# Fitting a nanobody to a Helicobacter copper resistance protein

The surface covered by this nanobody (VHH) centred on a loop rich in methionine and proline, flanked by a histidine-glycine turn and strands bearing polar and charged side chains. It belonged to a copper resistance protein from Helicobacter marmotae, and the sequence used may be one domain of that protein. All structures and binding effects described here were inferred by computation, not observed in experiments.

Target sequence: MCMAFSLSYGFEKVITNKDDFEITLSSPKNFTSGHNSFEVSIKKDHALIKAEGLKVSFIMPEMPGMPKMTENAQLEAKDTKFLGQVSLPHGGTWQIRISFMYQGGEQRARSSIDF

Starting nanobody: EVQLVESGGGLVQPGGSLRLSCAASGRTSSIIYMAWFRQAPGQEREFVAGIIVASGLTLYADSVRGRFTNSRDNSKNTLYLQMNSLRAEDTAVYYCAAVALLEPGDSDPPYPQIYWGQGTLVTVSS

A model of the two together, with the target as the first chain:
């Protein structure tokens, strides 16, 4: 078996929250200032699930000379995955906050991205 | 956790230049932002310049824009402030600051913690 070599400039982040949901954020290219696209999928017990009310926010904390910023992604559901769009005015260390509903319960996860 | 040491201050004539350095040590991998502040006698500490570590984006107070340049070493442990066209009004103690994201616990979000250096004196006088 031969693994093909691929030149990829993207990311894949896998987060397991406290209730053992596995959230995957991915993009075929690294984020830049301006418009960015990404994909979200969620697993429970190794199976993709349909989450409701998915929200993904990108947060830059307030720092001296720089106001706090919050950018909420636009999300479009495609079967068991979500396609996300977000515009970020500049690079930096952006905090990512994820929430969704599953079987009537709220789930949360956190991540970050540097660019 | 993070220690900051400034250097490069001194006495300089109006119109002159100085370069300040700030060496960071300790848990430097958690630093996301570094900045220079200054405090003149009888005044509150004021923001001078900042730099976002991940992107290299720099920010300046209006009073220093075009005269001061904030930059970081490729080693990512030292912040510099190149001060040109110095004026008497730039006389102050200059402080380095760093913001680090700390992970407080499993369920809590990271929070920013600011660290300060001891300062370095810049005197602009004829």
């Amino acid at each position: 078996m031969c693994m093909a070599f691929s030149l990829s400039y993207g990311f894949e982040k896998v987060i397991t929250n406290k209730d053992d949901f596995e959230i995957t954020l991915s993009s075929p290219k690294n984020f830049t200032s301006g418009h960015n696209s990404f994909e979200v999928s969620i697993k429970k017990d190794h199976a993709l699930i349909k989450a409701e009310g998915l929200k993904v926010s990108f947060i830059m904390p307030e720092m001296p000379g720089m106001p706090k910023m919050t950018e909420n992604a636009q999300l479009e559901a495609k079967d068991t995955k979500f396609l996300g769009q977000v515009s970020l005015p500049h690079g930096g260390t952006w905090q990512i906050r994820i929430s969704f509903m599953y079987q009537g319960g709220e789930q949360r996860a956190r991540s970050s991205i540097d660019f | 956790e993070v220690q900051l040491v400034e250097s490069g201050g001194g006495l300089v004539q109006p119109g002159g230049s100085l370069r300040l350095s700030c060496a960071a040590s300790g848990r430097t991998s958690s630093i996301i932002y570094m900045a220079w502040f200054r405090q003149a006698p009888g005044q509150e500490r004021e923001f001078v310049a900042g730099i976002i570590v991940a992107s290299g984006l720099t920010l300046y107070a209006d009073s220093v824009r075009g005269r001061f340049t904030n930059s970081r070493d490729n080693s990512k442990n030292t912040l510099y402030l190149q001060m040109n066209s110095l004026r008497a009004e730039d006389t102050a103690v200059y402080y380095c600051a760093a913001v680090a994201l700390l992970e407080p616990g499993d369920s809590d979000p990271p929070y920013p913690q600011i660290y300060w250096g001891q300062g370095t004196l810049v005197t602009v006088s004829s």

Residues are numbered sequentially along each chain, without an antibody numbering scheme. Every mutation was in the binder and was made on the current lead, the best design up to that point.

## Trial 1: I32K and S55D

In CDR1, Ile32 rested against the target's Met63 and Thr93; in CDR2, Ser55 touched its Gly91. Together, I32K and S55D appeared to impair predicted binding. The variant could not be placed reliably on the target. Burying charges may have been costly, but neither mutation could be blamed alone.

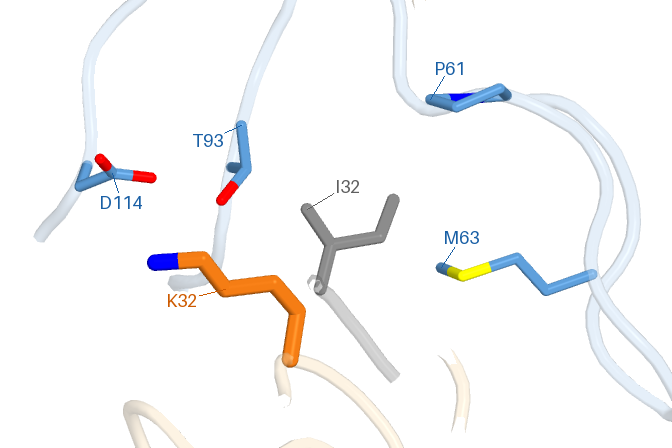
I32K near target Pro61, Met63, Thr93 and Asp114, with the old side chain gray, the new one orange and target residues blue. Dashes in these pictures mark polar contacts in a single prediction; the text goes by what most predictions agree on, which may be fewer bonds.

## Trial 2: S55T

This mutation added just a methyl group to Ser55, beside target Gly91. Should S55T be adopted, the target would be expected to be held more weakly. No dependable binding geometry emerged. Threonine keeps the hydroxyl, so its branching may have suited this site poorly, though there were no contacts to confirm this.

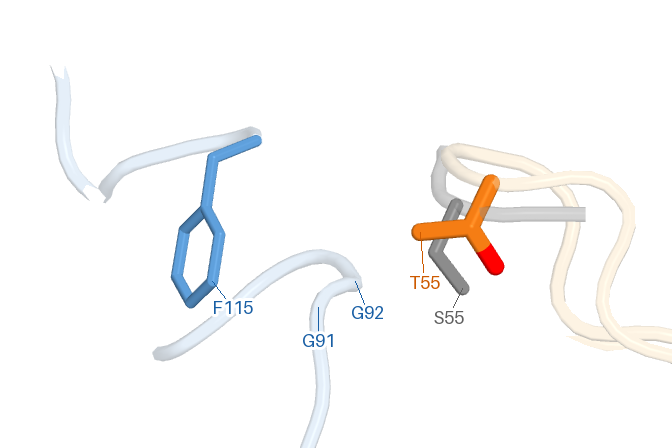
S55T near target Gly91, Gly92 and Phe115.

## Trial 3: I52L

Ile52 in CDR2 lay against target Met66. The thing to know about I52L is that it greatly strengthened the predicted interaction, and the variant became the current lead. Leu52 kept Met66 and also reached target Gly92. Leucine branches one carbon farther from the backbone than isoleucine, which probably let the same nonpolar bulk fit more snugly.

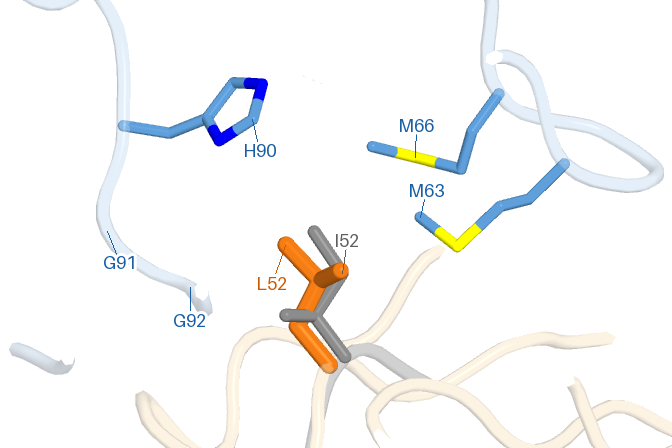
I52L near target Met63, Met66, His90, Gly91 and Gly92.

## Trial 4: L52K, S55A, L101Y and P109G

Leu52 bridged the target's Met66 and Gly92, and Ser55 met its Gly91. In CDR3, Leu101 touched target Gln95, while Pro109 grazed Arg97 and Arg110. The four mutations appeared to impair modelled binding severely, leaving the nanobody's placement uncertain. A lysine charge at the nonpolar site of Leu52 was one plausible cause among several.

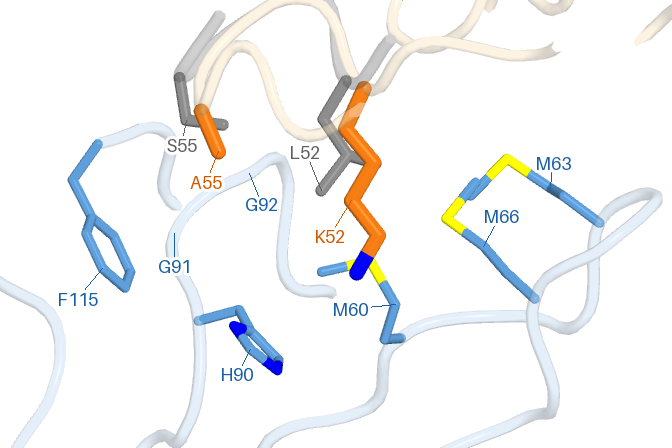
L52K and S55A near target Met60, Met66, His90, Gly91 and Gly92.

## Trial 5: L57K, L59Y, G105W and P109H

In CDR2, Leu57 contacted target His90 and Leu59 contacted Met66. The backbone of Gly105 hydrogen-bonded to target Arg110, and Pro109 brushed Arg97 and Arg110. With all four mutations, the target was predicted to be held far more weakly. Lys57 and Tyr59 kept their partners, but Trp105 only skimmed Arg110 and His109 made no lasting contact. A loosened CDR3 may have contributed.

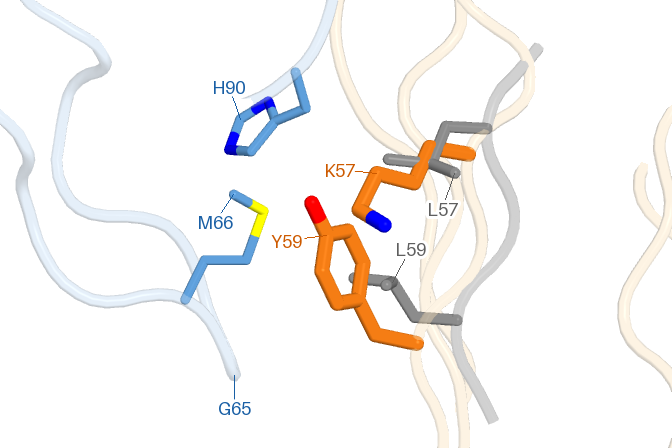
L59Y and L57K near target Gly65, Met66 and His90.

## Trial 6: A54L and S55D

Ala54 in CDR2 sat against the target's Gly92 and Asp114, next to the contact between Ser55 and Gly91. This pair of mutations weakened the computed interaction. Yet Leu54 added target Phe115, Asp55 hydrogen-bonded to the Gly91 backbone, and framework Phe47 gained contact with target Pro64. The contacts did not explain the loss, though placing an acid near target Asp114 could have been unfavorable.

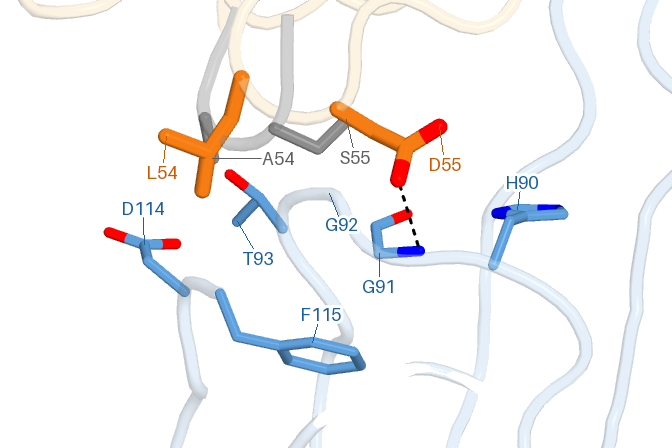
A54L and S55D near target Gly91, Gly92, Asp114 and Phe115.

## Trial 7: L59R

Leu59 leaned on target Met66. L59R appeared to have essentially no effect on predicted binding, and the current lead was retained. Arg59 still touched Met66, probably using its hydrocarbon stem while its charged tip remained in water.

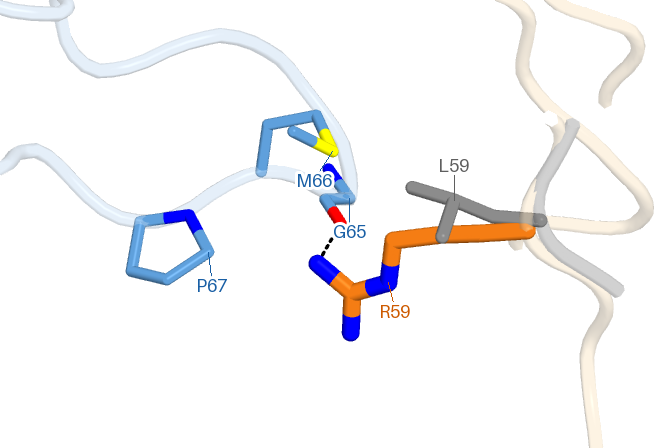
L59R near target Gly65, Met66 and Pro67.

## Trial 8: I32T and Y33V

Ile32 contacted the target's Met63 and Thr93. Its CDR1 neighbor Tyr33 lay against target Met63, Pro64 and Met66 and hydrogen-bonded to the Pro64 backbone. Should both mutations be adopted, the predicted hold on the target would be much weaker. No trustworthy arrangement of the complex was found. Both replacements were smaller, and valine has no side-chain hydrogen-bonding group, so the methionine loop probably lost support.

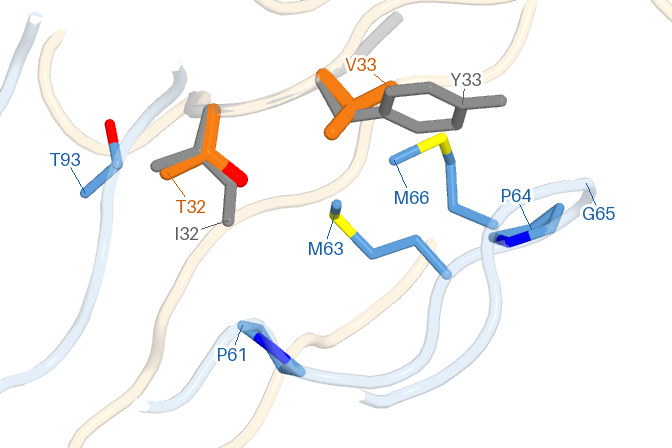
Y33V and I32T, overlaid on the earlier design's pose, near target Met63, Pro64, Met66 and Thr93.

## Trial 9: S55Y, V99M, P104R and P109G

Ser55 touched target Gly91. In CDR3, Val99 met target Met63, Pro104 had no stable partner, and Pro109 grazed Arg97 and Arg110. These mutations greatly weakened the modelled interaction. Tyr55 added target His90 and Met99 added Pro61, while Arg104 found no partner and Gly109 only brushed Arg110. Binder Ala54 lost target Asp114. The tyrosine may have displaced CDR2, or removing two prolines may have left CDR3 too flexible.

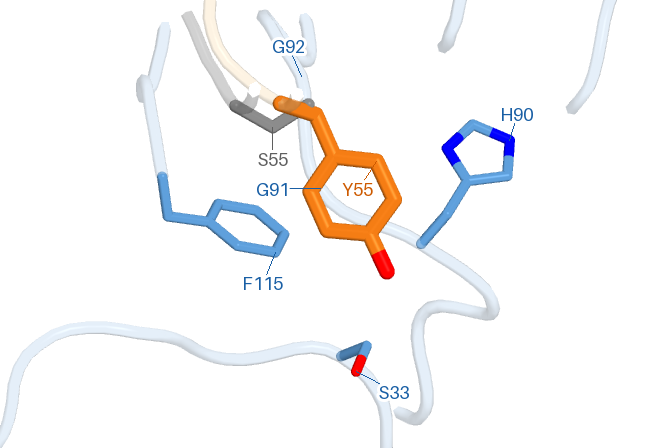
S55Y near target His90, Gly91, Gly92 and Phe115.

## Trial 10: I32L, G105R, P109L and I114S

Ile32 touched the target's Met63 and Thr93, and Gly105 made a backbone hydrogen bond to its Arg110. Pro109 skimmed target Arg97 and Arg110, while Ile114 in CDR3 covered Pro64. The set appeared to leave predicted binding about the same and was not carried forward.

Leu32 kept only Met63, Arg105 lost the hydrogen bond, and Ser114 scarcely reached Pro64. However, Leu109 settled against Arg110 and framework Trp116 met Pro64, so gains may have offset losses.

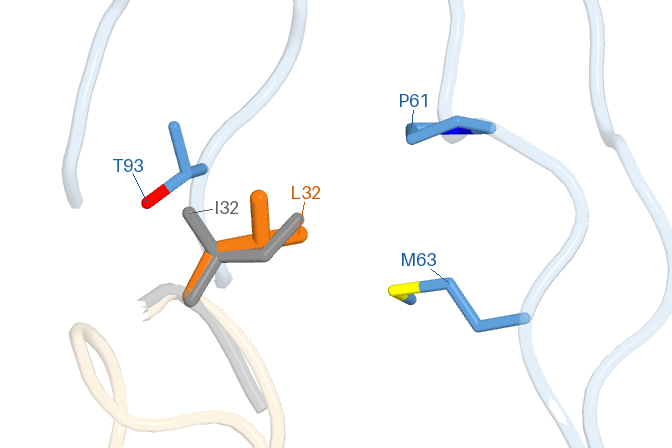
I32L near target Pro61, Met63 and Thr93.

## Trial 11: L52Y and L57S

Leu52 lay against the target's Met66 and Gly92, and Leu57 against its His90. With both replaced, the target was expected to be held far more weakly, and the model gave no reliable placement. Tyrosine may have overfilled the space at position 52, or serine may have left His90 uncovered.

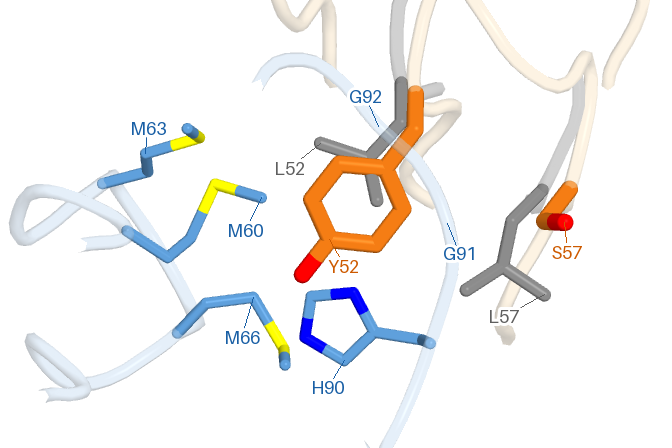
L52Y and L57S near target Met60, Met66, His90 and Gly92.

## Trial 12: S55L and D108W

Ser55 met target Gly91, and the backbone of Asp108 in CDR3 hydrogen-bonded to target Arg110. The thing to know about this pair is that it sharply weakened the computed interaction. How the variant would sit remained unclear. Both mutations exchanged small polar groups for bulky nonpolar ones, and D108W also removed an acid near the target's arginines; either could have mattered.

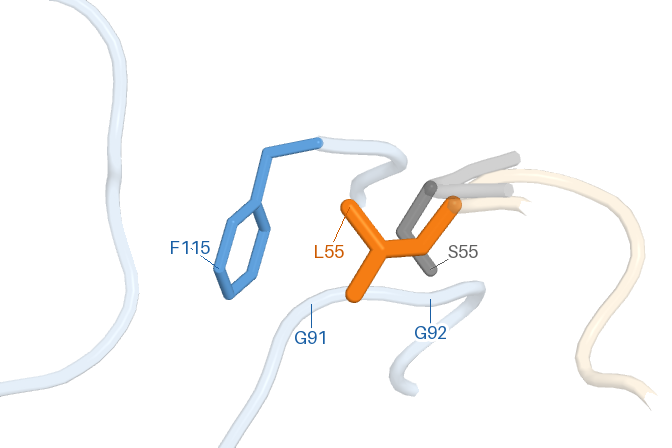
S55L near target Gly91, Gly92 and Phe115.

## Trial 13: L101I and P110M

In CDR3, Leu101 touched target Gln95, and binder Pro110 rested on target Arg110. The two mutations appeared to improve predicted binding, and both entered the current lead. Ile101 kept Gln95, and Met110 now contacted that residue in place of the arginine. A flexible methionine may have fitted the strand better than proline, although its effect was not isolated.

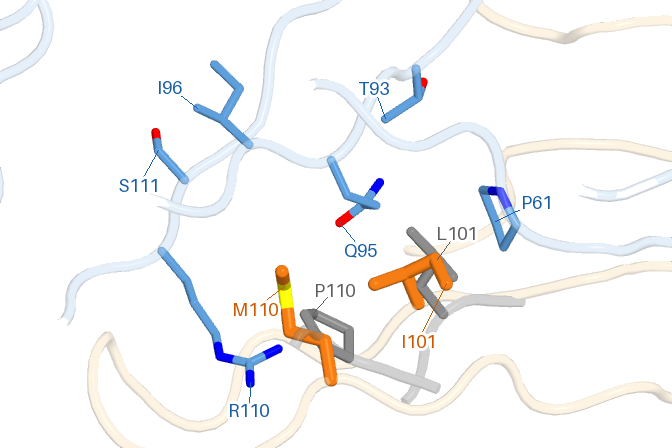
P110M and L101I near target Pro61, Thr93, Gln95 and Arg110.

## Trial 14: S55Y, V99I, D106W and M110W

Ser55, Val99 and Met110 contacted the target's Gly91, Met63 and Gln95, respectively. Asp106 in CDR3 lightly touched target Asn17, Lys18, Arg108 and Arg110. Should these mutations be adopted, the modelled hold on the target would be much weaker.

Tyr55 added His90, Ile99 and Trp110 kept their partners, and Trp106 lay against Asn17 and Lys18. Target Pro64 gained binder Phe47 but lost Ile114. Added bulk, or the loss of an acid among basic residues, may have outweighed the new contacts.

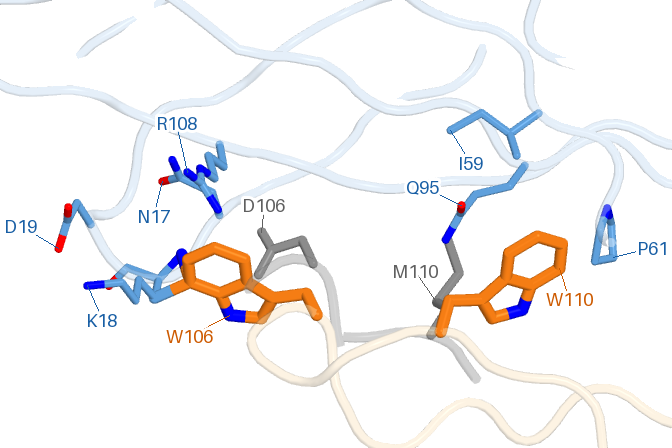
D106W and M110W near target Asn17, Lys18, Gln95 and Arg108.

## Trial 15: Y33L

Tyr33 spanned target Met63, Pro64 and Met66 and hydrogen-bonded to the Pro64 backbone. Y33L alone greatly weakened the predicted interaction, and no convincing complex emerged. Nonpolar character was apparently insufficient here: leucine offers neither tyrosine's broad ring nor its hydroxyl.

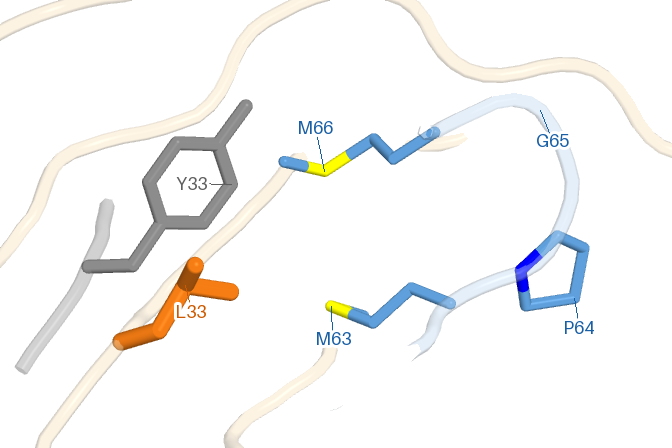
Y33L near target Met63, Pro64, Gly65 and Met66.

## Trial 16: Y33M and S107F

Tyr33 held the same packing and hydrogen bond, whereas Ser107 in CDR3 had no consistent target contact. The pair appeared to impair computed binding severely.

The nanobody shifted, with Met33 keeping Met63 and Pro64 but losing Met66 and the hydrogen bond. Phe107 touched target Pro61 and Gln95 and made a backbone hydrogen bond to the latter. Binder Pro109 reached target Ile59 and Pro61 and formed a backbone-to-backbone hydrogen bond with Glu62. These gains apparently could not replace the tyrosine.

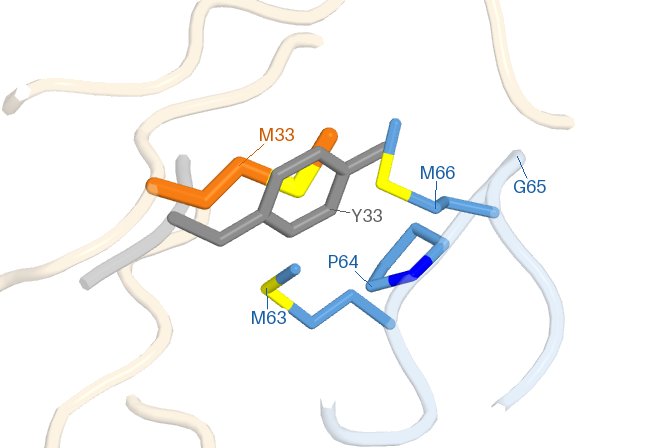
Y33M near target Met63, Pro64, Gly65 and Met66.

## Trial 17: L57F, I101L, P109E and I114V

Leu57, Ile101 and Ile114 contacted the target's His90, Gln95 and Pro64, respectively, and Pro109 grazed its Arg110. With these mutations, the target was predicted to be held more tightly, and the variant became the current lead.

Phe57 and Val114 kept their partners, the restored Leu101 brushed target Pro61, Thr93 and Gln95, and Glu109 lay against Arg97. Elsewhere, binder Leu52 reached target Met60, Ser55 hydrogen-bonded to the Gly92 backbone, and Glu103 formed a salt bridge with Arg110. An extra acid near arginines and an aromatic ring beside histidine were both plausible benefits, but neither was tested alone.

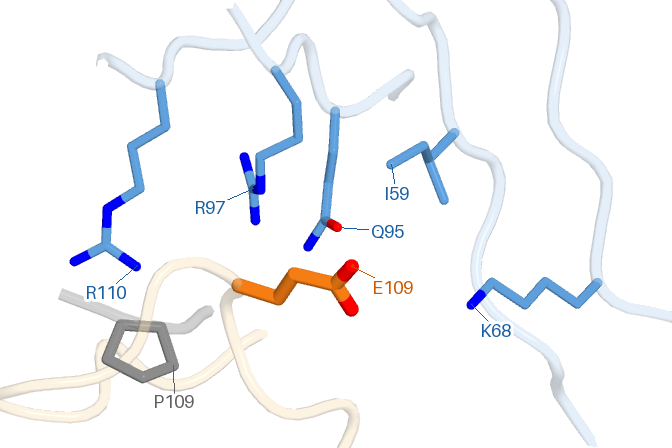
P109E near target Ile59, Lys68, Gln95, Arg97 and Arg110.

## What this target wants from a binder

The best design came from trial 17 and carried I52L, L57F, P109E, P110M and I114V. Its predicted binding was far better than that of the starting nanobody, and its interface was modelled with confidence.

Final nanobody: EVQLVESGGGLVQPGGSLRLSCAASGRTSSIIYMAWFRQAPGQEREFVAGILVASGFTLYADSVRGRFTNSRDNSKNTLYLQMNSLRAEDTAVYYCAAVALLEPGDSDEMYPQVYWGQGTLVTVSS

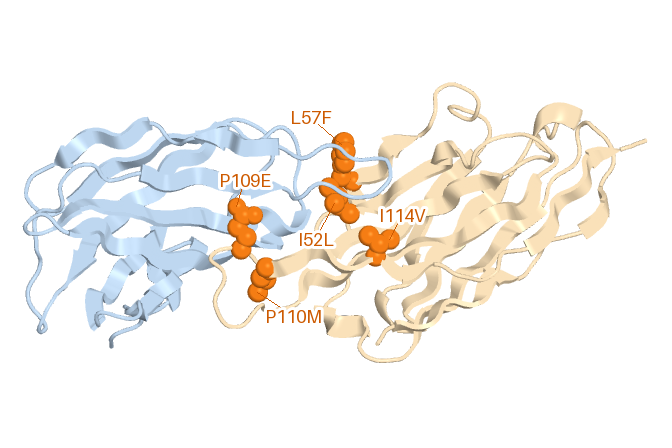
The final complex, with the target pale blue, the binder pale orange and side chains that differ from the start shown as orange spheres.

The predictions favored a nonpolar cradle for the target's methionine loop. Binder Ile32 and Val99 covered Met63, while Phe37, Val114 and Trp116 surrounded Pro64, Phe47 met Gly65 and Pro112 met Pro61. Tyr33 supplied both an aromatic surface and a hydrogen bond to the target backbone, and every variant lacking it fared far worse.

At the target's histidine-glycine turn, they favored leucine at binder position 52, the only improvement traced to a single mutation, along with small Ala54 and Ser55. Leucine or phenylalanine at position 57 covered His90, and position 59 tolerated arginine.

Along the strands, the favored design offered an acidic CDR3. Binder Glu103 paired with target Arg110, binder Asp108 paired with target Arg108 and made a backbone hydrogen bond to Arg97, and Glu109 also lay against Arg97.

The predictions argued against replacing Tyr33 or Ser55 and, less certainly because mutations came together, against lysine or tyrosine at position 52 and exchanging CDR3 acids for tryptophan. Extra contacts from larger side chains were no assurance of better predicted binding.